The starting design is a 64-residue minibinder modelled with its second and third helices lying against the target, a PIN domain-containing protein from the Methanomada group.

Target sequence: MQKHKSTDYNRNAICSIRILPDICVLISHNLSRLIKLGFIEGFEIVLPDFIEFTVDVLCDGRLKAGFYSEIAELKRLETKRKINILYCDYGKPLPINRRELIRMEDEFILEIAVATNSILLTSDKSLKEEAASVKQPVVYIPPRFQKNIKELAGELD

Starting design: MKRSRHVLRRLRRFKRRLSKKSGKGAELMKTAVRNIERFIEKHNASDDDADGMIDILFQLFDSI

Predicted complex (target, then binder):
Amino acid sequence: MQKHKSTDYNRNAICSIRILPDICVLISHNLSRLIKLGFIEGFEIVLPDFIEFTVDVLCDGRLKAGFYSEIAELKRLETKRKINILYCDYGKPLPINRRELIRMEDEFILEIAVATNSILLTSDKSLKEEAASVKQPVVYIPPRFQKNIKELAGELD
Amino acid sequence: MKRSRHVLRRLRRFKRRLSKKSGKGAELMKTAVRNIERFIEKHNASDDDADGMIDILFQLFDSI
């Protein structure tokens, strides 16, 4: 009897706030920590369909493990109804070349943020500045606060 | 907990701005503020940590 689909939420959830995390935020687990601290309870988390391919090409085994661990944690948080996850079909081919992918990743993320009307969540200062220059909504997690988030979220456990 | 007058003033100003908004986004932000206030009080968060949390709340609010 379950009619709940993650993609159906897009059509019905125009009234919610969407967060698009960059890869560094996911690898560091800062997104799940912000959710657990209560900053973005009830928000939608947008994940581009190419995100796993990008991580597989650009990241070593330790960083990959961190990324997939975060995805698993986000799914657990969704099961607890703390957030909703939305996978977004980018619809364009990606470069196979690693160098090209590194160069174009910021452009791809920004395109998705615009198309989905999402707030970009980043700990990369250059991406934050690029988003600001085109007036794309962005939340920046500075390095100092990243250390604080980790300690603060640990207190909840 | 030692309360900073600066931290309390920032939160009060934020809540005043938020009270002027309506809709689901505003309700989500009201929940976020409540959660963060409770965390600061329960865990006796330092002024530096509280300031950092408030900075994130402001960025979120300015983005909606």
């Amino acid at each position: 009897m379950q009619k709940h689909k993650s993609t159906d939420y897009n059509r019905n959830a125009i009234c919610s706030i969407r967060i698009l995390p960059d890869i560094c935020v996911l690898i560091s687990h800062n997104l799940s920590r912000l959710i657990k601290l209560g900053f973005i309870e009830g928000f939608e988390i947008v994940l581009p369909d190419f995100i796993e391919f990008t991580v597989d090409v650009l990241c070593d085994g330790r960083l990959k493990a961190g990324f997939y661990s975060e995805i698993a944690e986000l799914k657990r948080l969704e099961t607890k109804r703390k957030i909703n996850i939305l996978y977004c079909d980018y619809g364009k081919p990606l470069p196979i070349n690693r160098r090209e992918l590194i160069r174009m990743e910021d452009e791809f993320i920004l395109e998705i943020a615009v198309a989905t009307n999402s707030i970009l969540l980043t700990s990369d200062k250059s991406l934050k500045e690029e988003a600001a220059s085109v007036k794309q909504p962005v939340v920046y997690i500075p390095p100092r606060f990243q250390k604080n988030i980790k300690e603060l979220a640990g207190e909840l456990d | 907990m030692k309360r900073s007058r600066h931290v309390l003033r920032r939160l009060r100003r934020f809540k005043r701005r938020l009270s002027k908004k309506s809709g689901k986004g505003a309700e989500l932000m009201k929940t976020a503020v409540r959660n963060i206030e409770r965390f600061i009080e329960k865990h006796n968060a330092s002024d530096d940590d509280a300031d950092g949390m408030i900075d994130i709340l402001f960025q979120l609010f300015d983005s909606i």

The binder's Ala32, Ile36, Met53, Ile56 and Leu57 gather around target Phe39. On one side, binder Leu28, Leu60 and Ile64 cover a hydrophobic patch that includes target Ile17, Ile40 and Phe43. On the other, the binder's own Phe39 rests on target Leu37, Leu152 and Leu156. Binder Asn35, His43, Asp49 and Gln59 add hydrogen bonds. All structures here, and all verdicts on whether a change helps binding, come from computation rather than measurement.

The first candidate combines Asn35Pro, Ile36Phe and Ile56Phe, and ranks lower than the start. Phe56 reaches further, to target Leu34 and Ile141, but Phe36 only grazes target Phe39. Pro35 gives up asparagine's hydrogen bonds to the backbone of target Gly38 and to Glu41, and may also strain helix 2. The cost cannot be assigned to any one change.

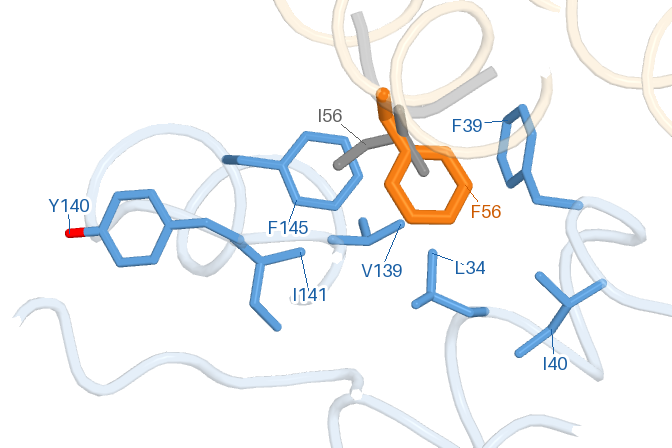
Ile56Phe near target Leu34, Phe39, Val139, Ile141 and Phe145, with the old side chain gray, the new one orange and target residues blue. Here and below, any dashes link polar atoms that lie close in one sampled model; some don't hold up in repeat predictions, and the text doesn't count them.

With Lys24Glu, in helix 2, predicted affinity rises. Either side chain lies against target Cys15, and glutamate finds no charged partner. Elsewhere, binder Thr31 now meets target Glu41 and binder Leu60 meets target Phe39, though the contacts give no clear reason why reversing the charge should help. This becomes the working design.

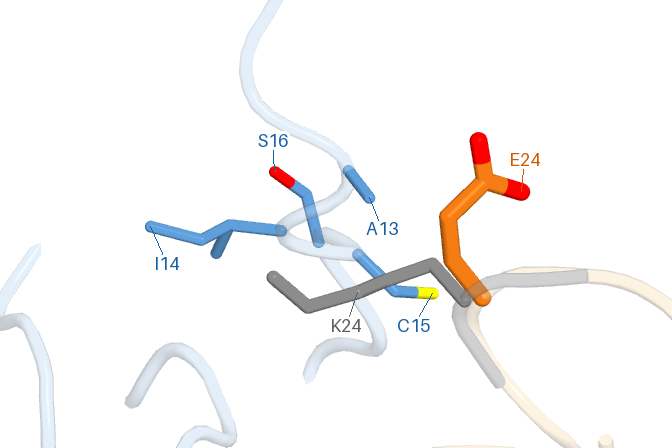
Lys24Glu beside target Ile14, Cys15 and Ser16.

Leu60Phe, in helix 3, ranks much lower. Leucine sits against target Phe39, Ile40 and Val139. The ring trades Phe39 for Ile19 and Phe43, while binder Asn35 loses its hydrogen bond to target Gly38. The larger side chain probably fits only by disturbing the rest of the interface.

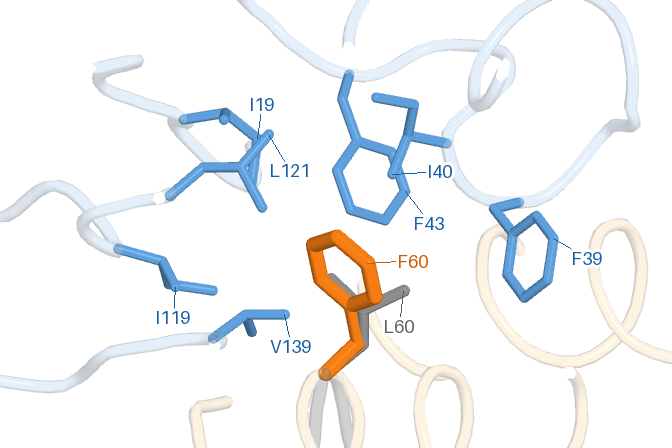
Leu60Phe among target Ile19, Phe39, Ile40, Phe43 and Val139.

For Glu24Trp, Leu28Asn and Asp49Gln together, the predicted effect is strongly negative. Trp24 and Asn28 form hydrogen bonds to the target backbone at Gly42 and Glu41, respectively. However, Asn28 abandons leucine's contacts, including those with target Ile17 and Phe43, and Gln49 touches target Asn148 without aspartate's hydrogen bond. Lost hydrophobic packing is a plausible cause, though it is not tested separately.

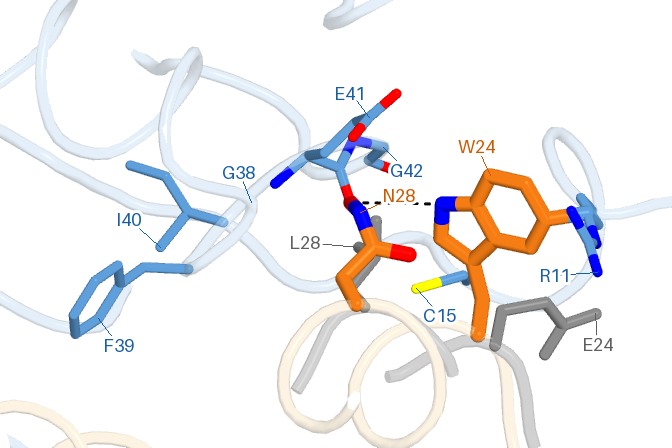
Leu28Asn and Glu24Trp near target Cys15, Glu41 and Gly42, with the old binder laid onto the new pose.

Met53Pro is predicted to be very harmful. Methionine spans target Phe39, Phe145 and Leu152. Proline picks up target Leu37 and Ile149 but loses Phe145, and binder Asp49 ends up near the like charge of target Glu151. Proline also lacks the backbone NH that a helix needs, so distortion of helix 3 may contribute.

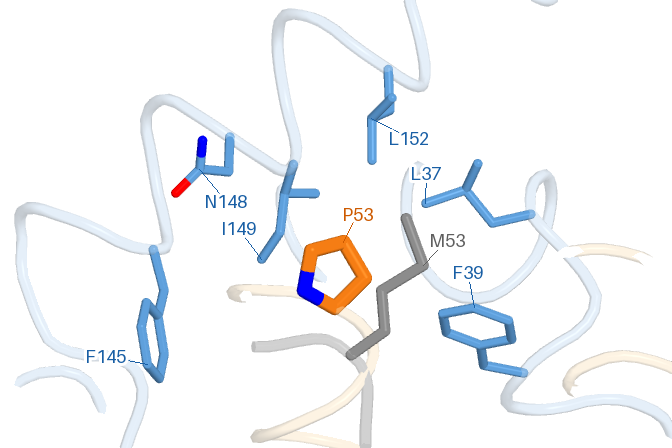
Met53Pro facing target Leu37, Phe39, Phe145, Ile149 and Leu152.

Predicted affinity falls sharply with Leu28Phe. The ring stays by target Cys15 and Gly42 and touches Glu41, but no longer reaches Ile17 or Phe43. Binder Asn35 also slips from target Gly38 to Leu37. As at position 60, shape seems to matter as well as hydrophobicity.

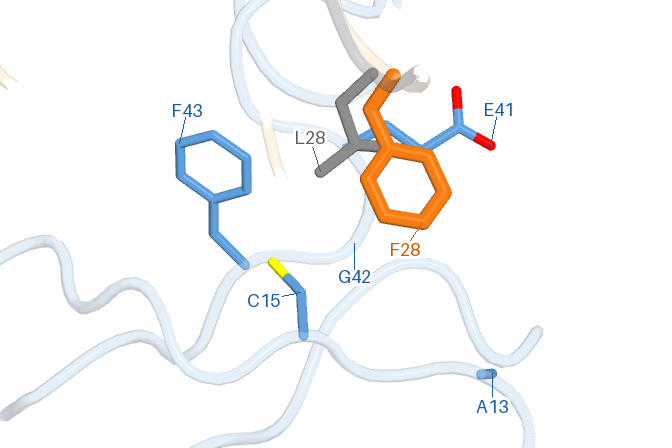
Leu28Phe near target Cys15, Glu41, Gly42 and Phe43, with the old binder laid onto the new pose.

Asn35Arg also ranks far lower. Arginine forms a salt bridge with target Glu41, but forfeits the Gly38 backbone hydrogen bond and brings its positive charge close to target Lys82. Binder Leu28 and Met53 lose contact with target Ile17 and Phe145, respectively. The short amide appears better suited to this target loop, since it can bond to backbone and side chain at once.

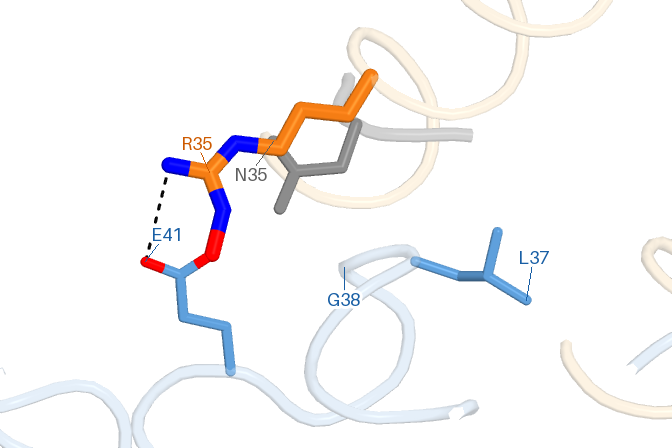
Asn35Arg beside target Leu37, Gly38 and Glu41.

The predicted effect of Ile36Val is negative. Valine still touches target Phe39, while binder Thr31 loses its contact with target Glu41. Removing a methyl group may loosen the packing, but the contacts say little about why.

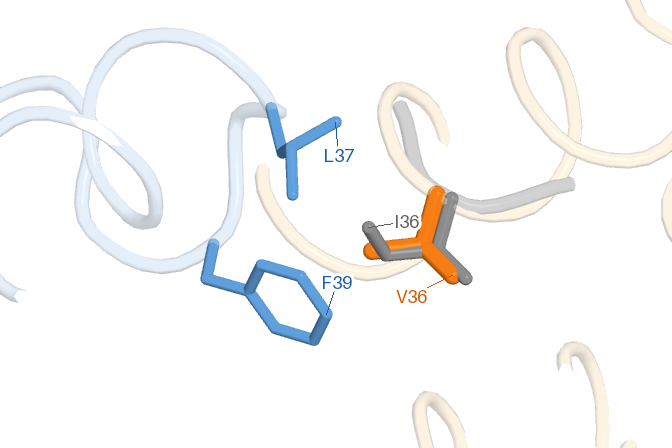
Ile36Val beside target Leu37 and Phe39.

A candidate carrying Glu24Lys, Thr31Ile and Ile40Leu ranks higher. Lys24, the original residue, still lies on target Cys15. Ile31 rests on target Glu41 as threonine did, perhaps covering its aliphatic stem better. Binder position 40 has no stable target contact before or after, so any effect there is probably indirect. All three changes enter the working design, with their individual shares unresolved.

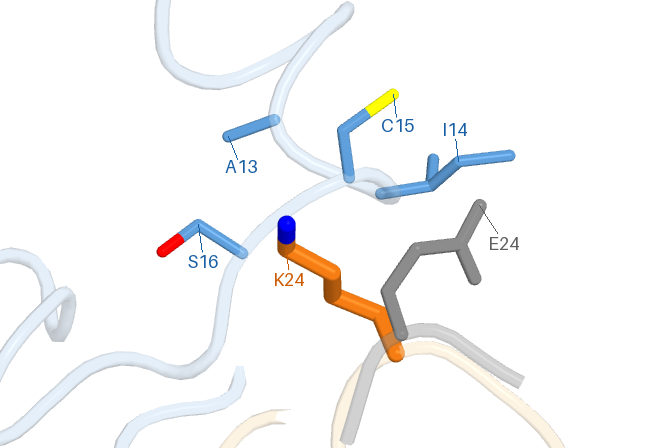
Glu24Lys beside target Ile14, Cys15 and Ser16.

Repeating Lys24Glu in this background leaves predicted affinity about the same. The contact with target Cys15 persists, so the earlier benefit of glutamate does not seem to be a general charge preference. It also suggests that the preceding gain came from positions 31 or 40, or both. The working design keeps lysine.

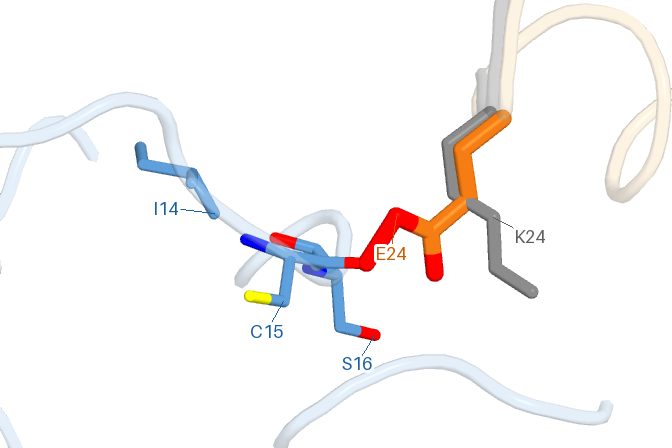
Lys24Glu next to target Ile14, Cys15 and Ser16.

With Ile36Ala, Phe39Thr and Gln59His, predicted affinity is much lower. Thr39 bonds to the backbone of target Leu37 but cannot reach Leu152 and Leu156 as the ring did. Ala36 still touches target Phe39, and His59 keeps glutamine's hydrogen bond to the target Tyr140 backbone while adding contact with Phe145. The shrunken hydrophobic side chains in helix 2 are the likelier culprits, and a new salt bridge from binder Asp55 to target Arg144 does not make up the loss.

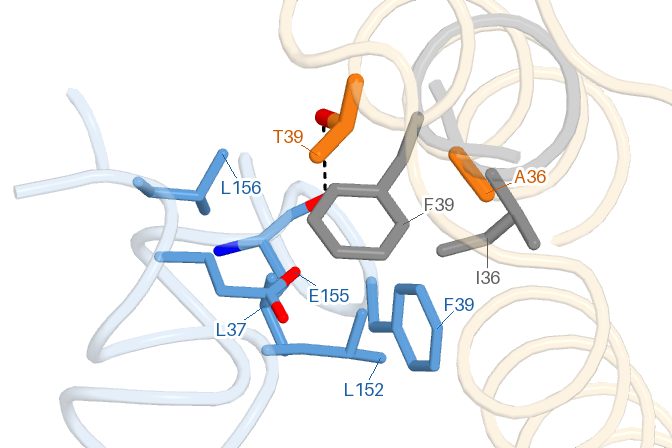
Phe39Thr and Ile36Ala facing target Leu37, Phe39, Leu152 and Leu156.

Arg3Tyr, Ile36Val and Ile64Val are together predicted to be harmless, with no clear gain. Binder position 3 has no lasting target contact, Val36 stays on target Phe39, and the terminal Val64 keeps target Ile17 while adding Phe43. Since Ile36Val alone ranked lower earlier, its cost may depend on the background or be offset here. These changes are not kept.

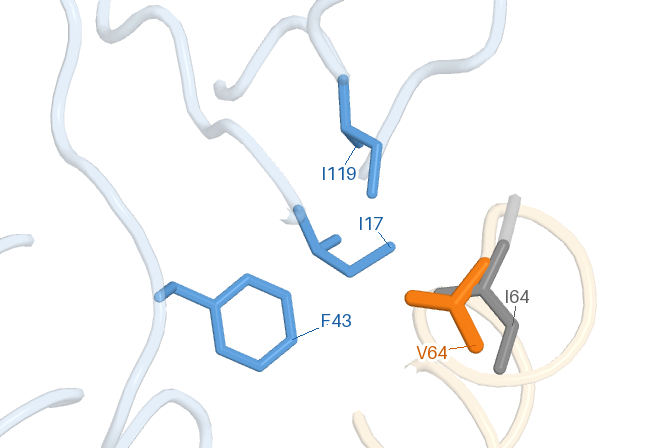
Ile64Val near target Ile17, Phe43 and Ile119.

Arg38Ser ranks about level with the working design and is not adopted. Neither side chain at this helix 2 position engages the target steadily. Binder Lys24 and Ile64 lose their contacts with target Cys15 and Ile17, which suggests that these peripheral contacts carry little weight.

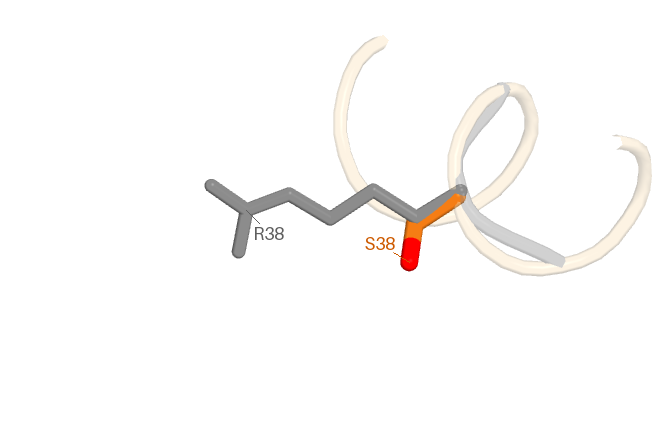
Arg38Ser, with no target residue close enough to be drawn.

Ile31Arg is predicted to be harmful. Arginine rests against target Glu41 as isoleucine does, but forms no salt bridge despite the opposite charge. A long, flexible side chain may simply pack less well here than a compact one.

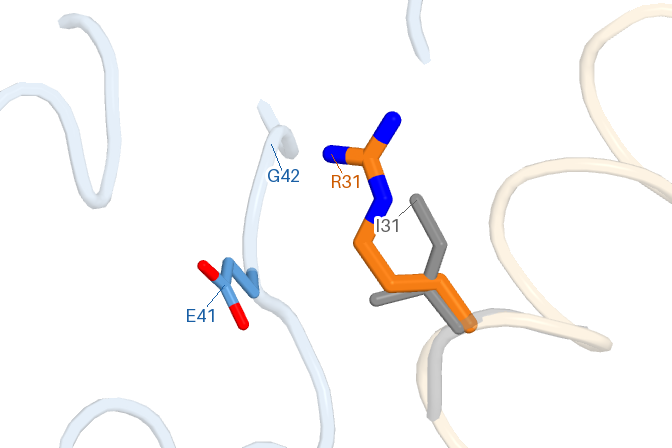
Ile31Arg beside target Glu41 and Gly42.

Combining Lys24Glu, Asn35Ser and Ser63Gly makes predicted affinity fall steeply. Ser35 touches target Gly38 but loses asparagine's hydrogen bonds. Gly63 only brushes target Ile119, where serine packed, and Glu24 sits loosely by target Cys15. Because Lys24Glu alone was neutral, suspicion falls on the other two changes.

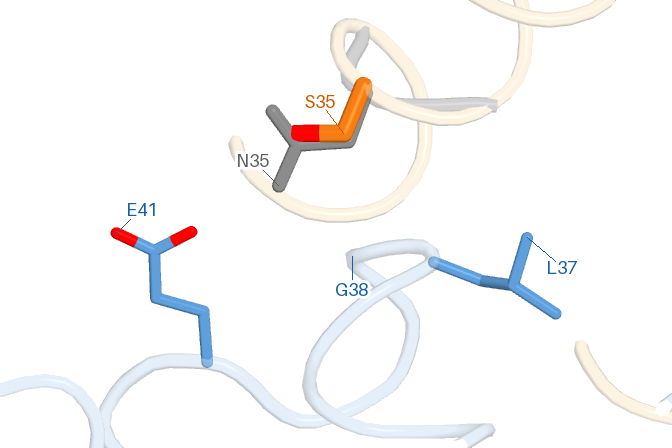
Asn35Ser beside target Leu37, Gly38 and Glu41.

Lys24Ile, Asn35Asp and Phe39Met together rank far lower. The binder can no longer be placed reliably, so its new contacts are unknown. Aspartate cannot donate asparagine's hydrogen bonds and might repel target Glu41, while methionine may cover the target leucines less well than a ring, but both ideas are conjecture.

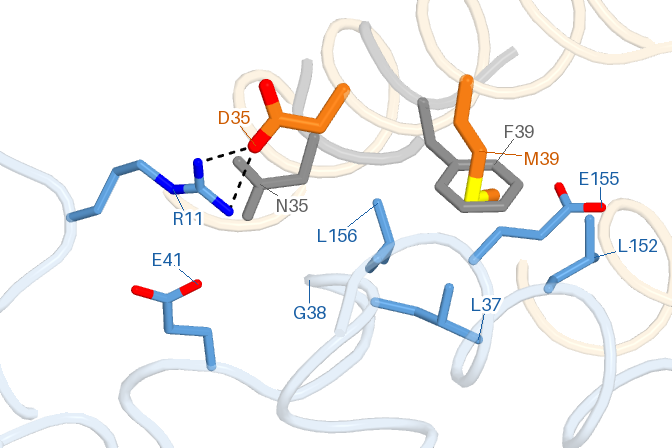
Phe39Met and Asn35Asp, drawn with target Leu37, Gly38, Glu41, Leu152 and Leu156.

The best design overall is the candidate that introduced Thr31Ile and Ile40Leu, its only differences from the start. It ranks far higher than the starting design. Its confidently predicted interface retains the original hydrophobic core and includes a salt bridge from binder Asp48 to target Arg144.

Final design: MKRSRHVLRRLRRFKRRLSKKSGKGAELMKIAVRNIERFLEKHNASDDDADGMIDILFQLFDSI

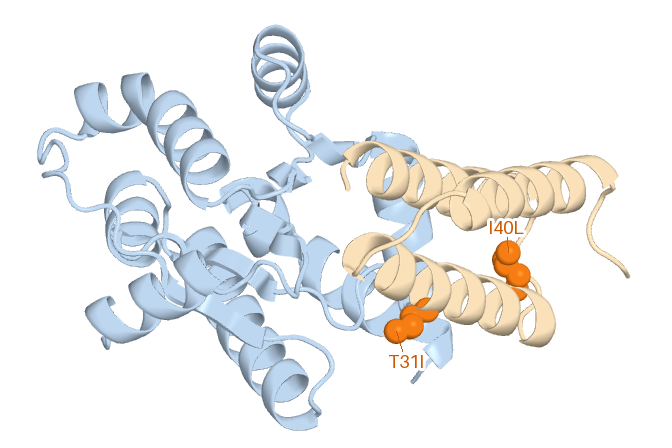
The whole final complex, with the target pale blue, the binder pale orange and the side chains that differ from the start as orange spheres.

Against this target, the predictions favor closely fitted hydrophobic side chains around target Phe39 and its neighboring patches. On the binder, that means leucine at 28 and 60, methionine at 53 and, less firmly, isoleucine at 36. Phenylalanine at 39 and isoleucine at 56 also look worth keeping, although they were only changed in combinations. Among polar residues, the predictions favor Asn35, bonded to target Gly38 and Glu41, since every candidate that replaces it ranks lower. Binder Asp49 and Gln59 supply further modelled hydrogen bonds, to target Asn148 and the Tyr140 backbone. Isoleucine at 31 with leucine at 40 is the preferred pair, while position 24 accepts either charge and position 38 tolerates serine. The predictions argue against phenylalanine at 28 or 60, proline in the contacting helices, arginine at 31 or 35, and trading hydrophobic packing for new polar contacts.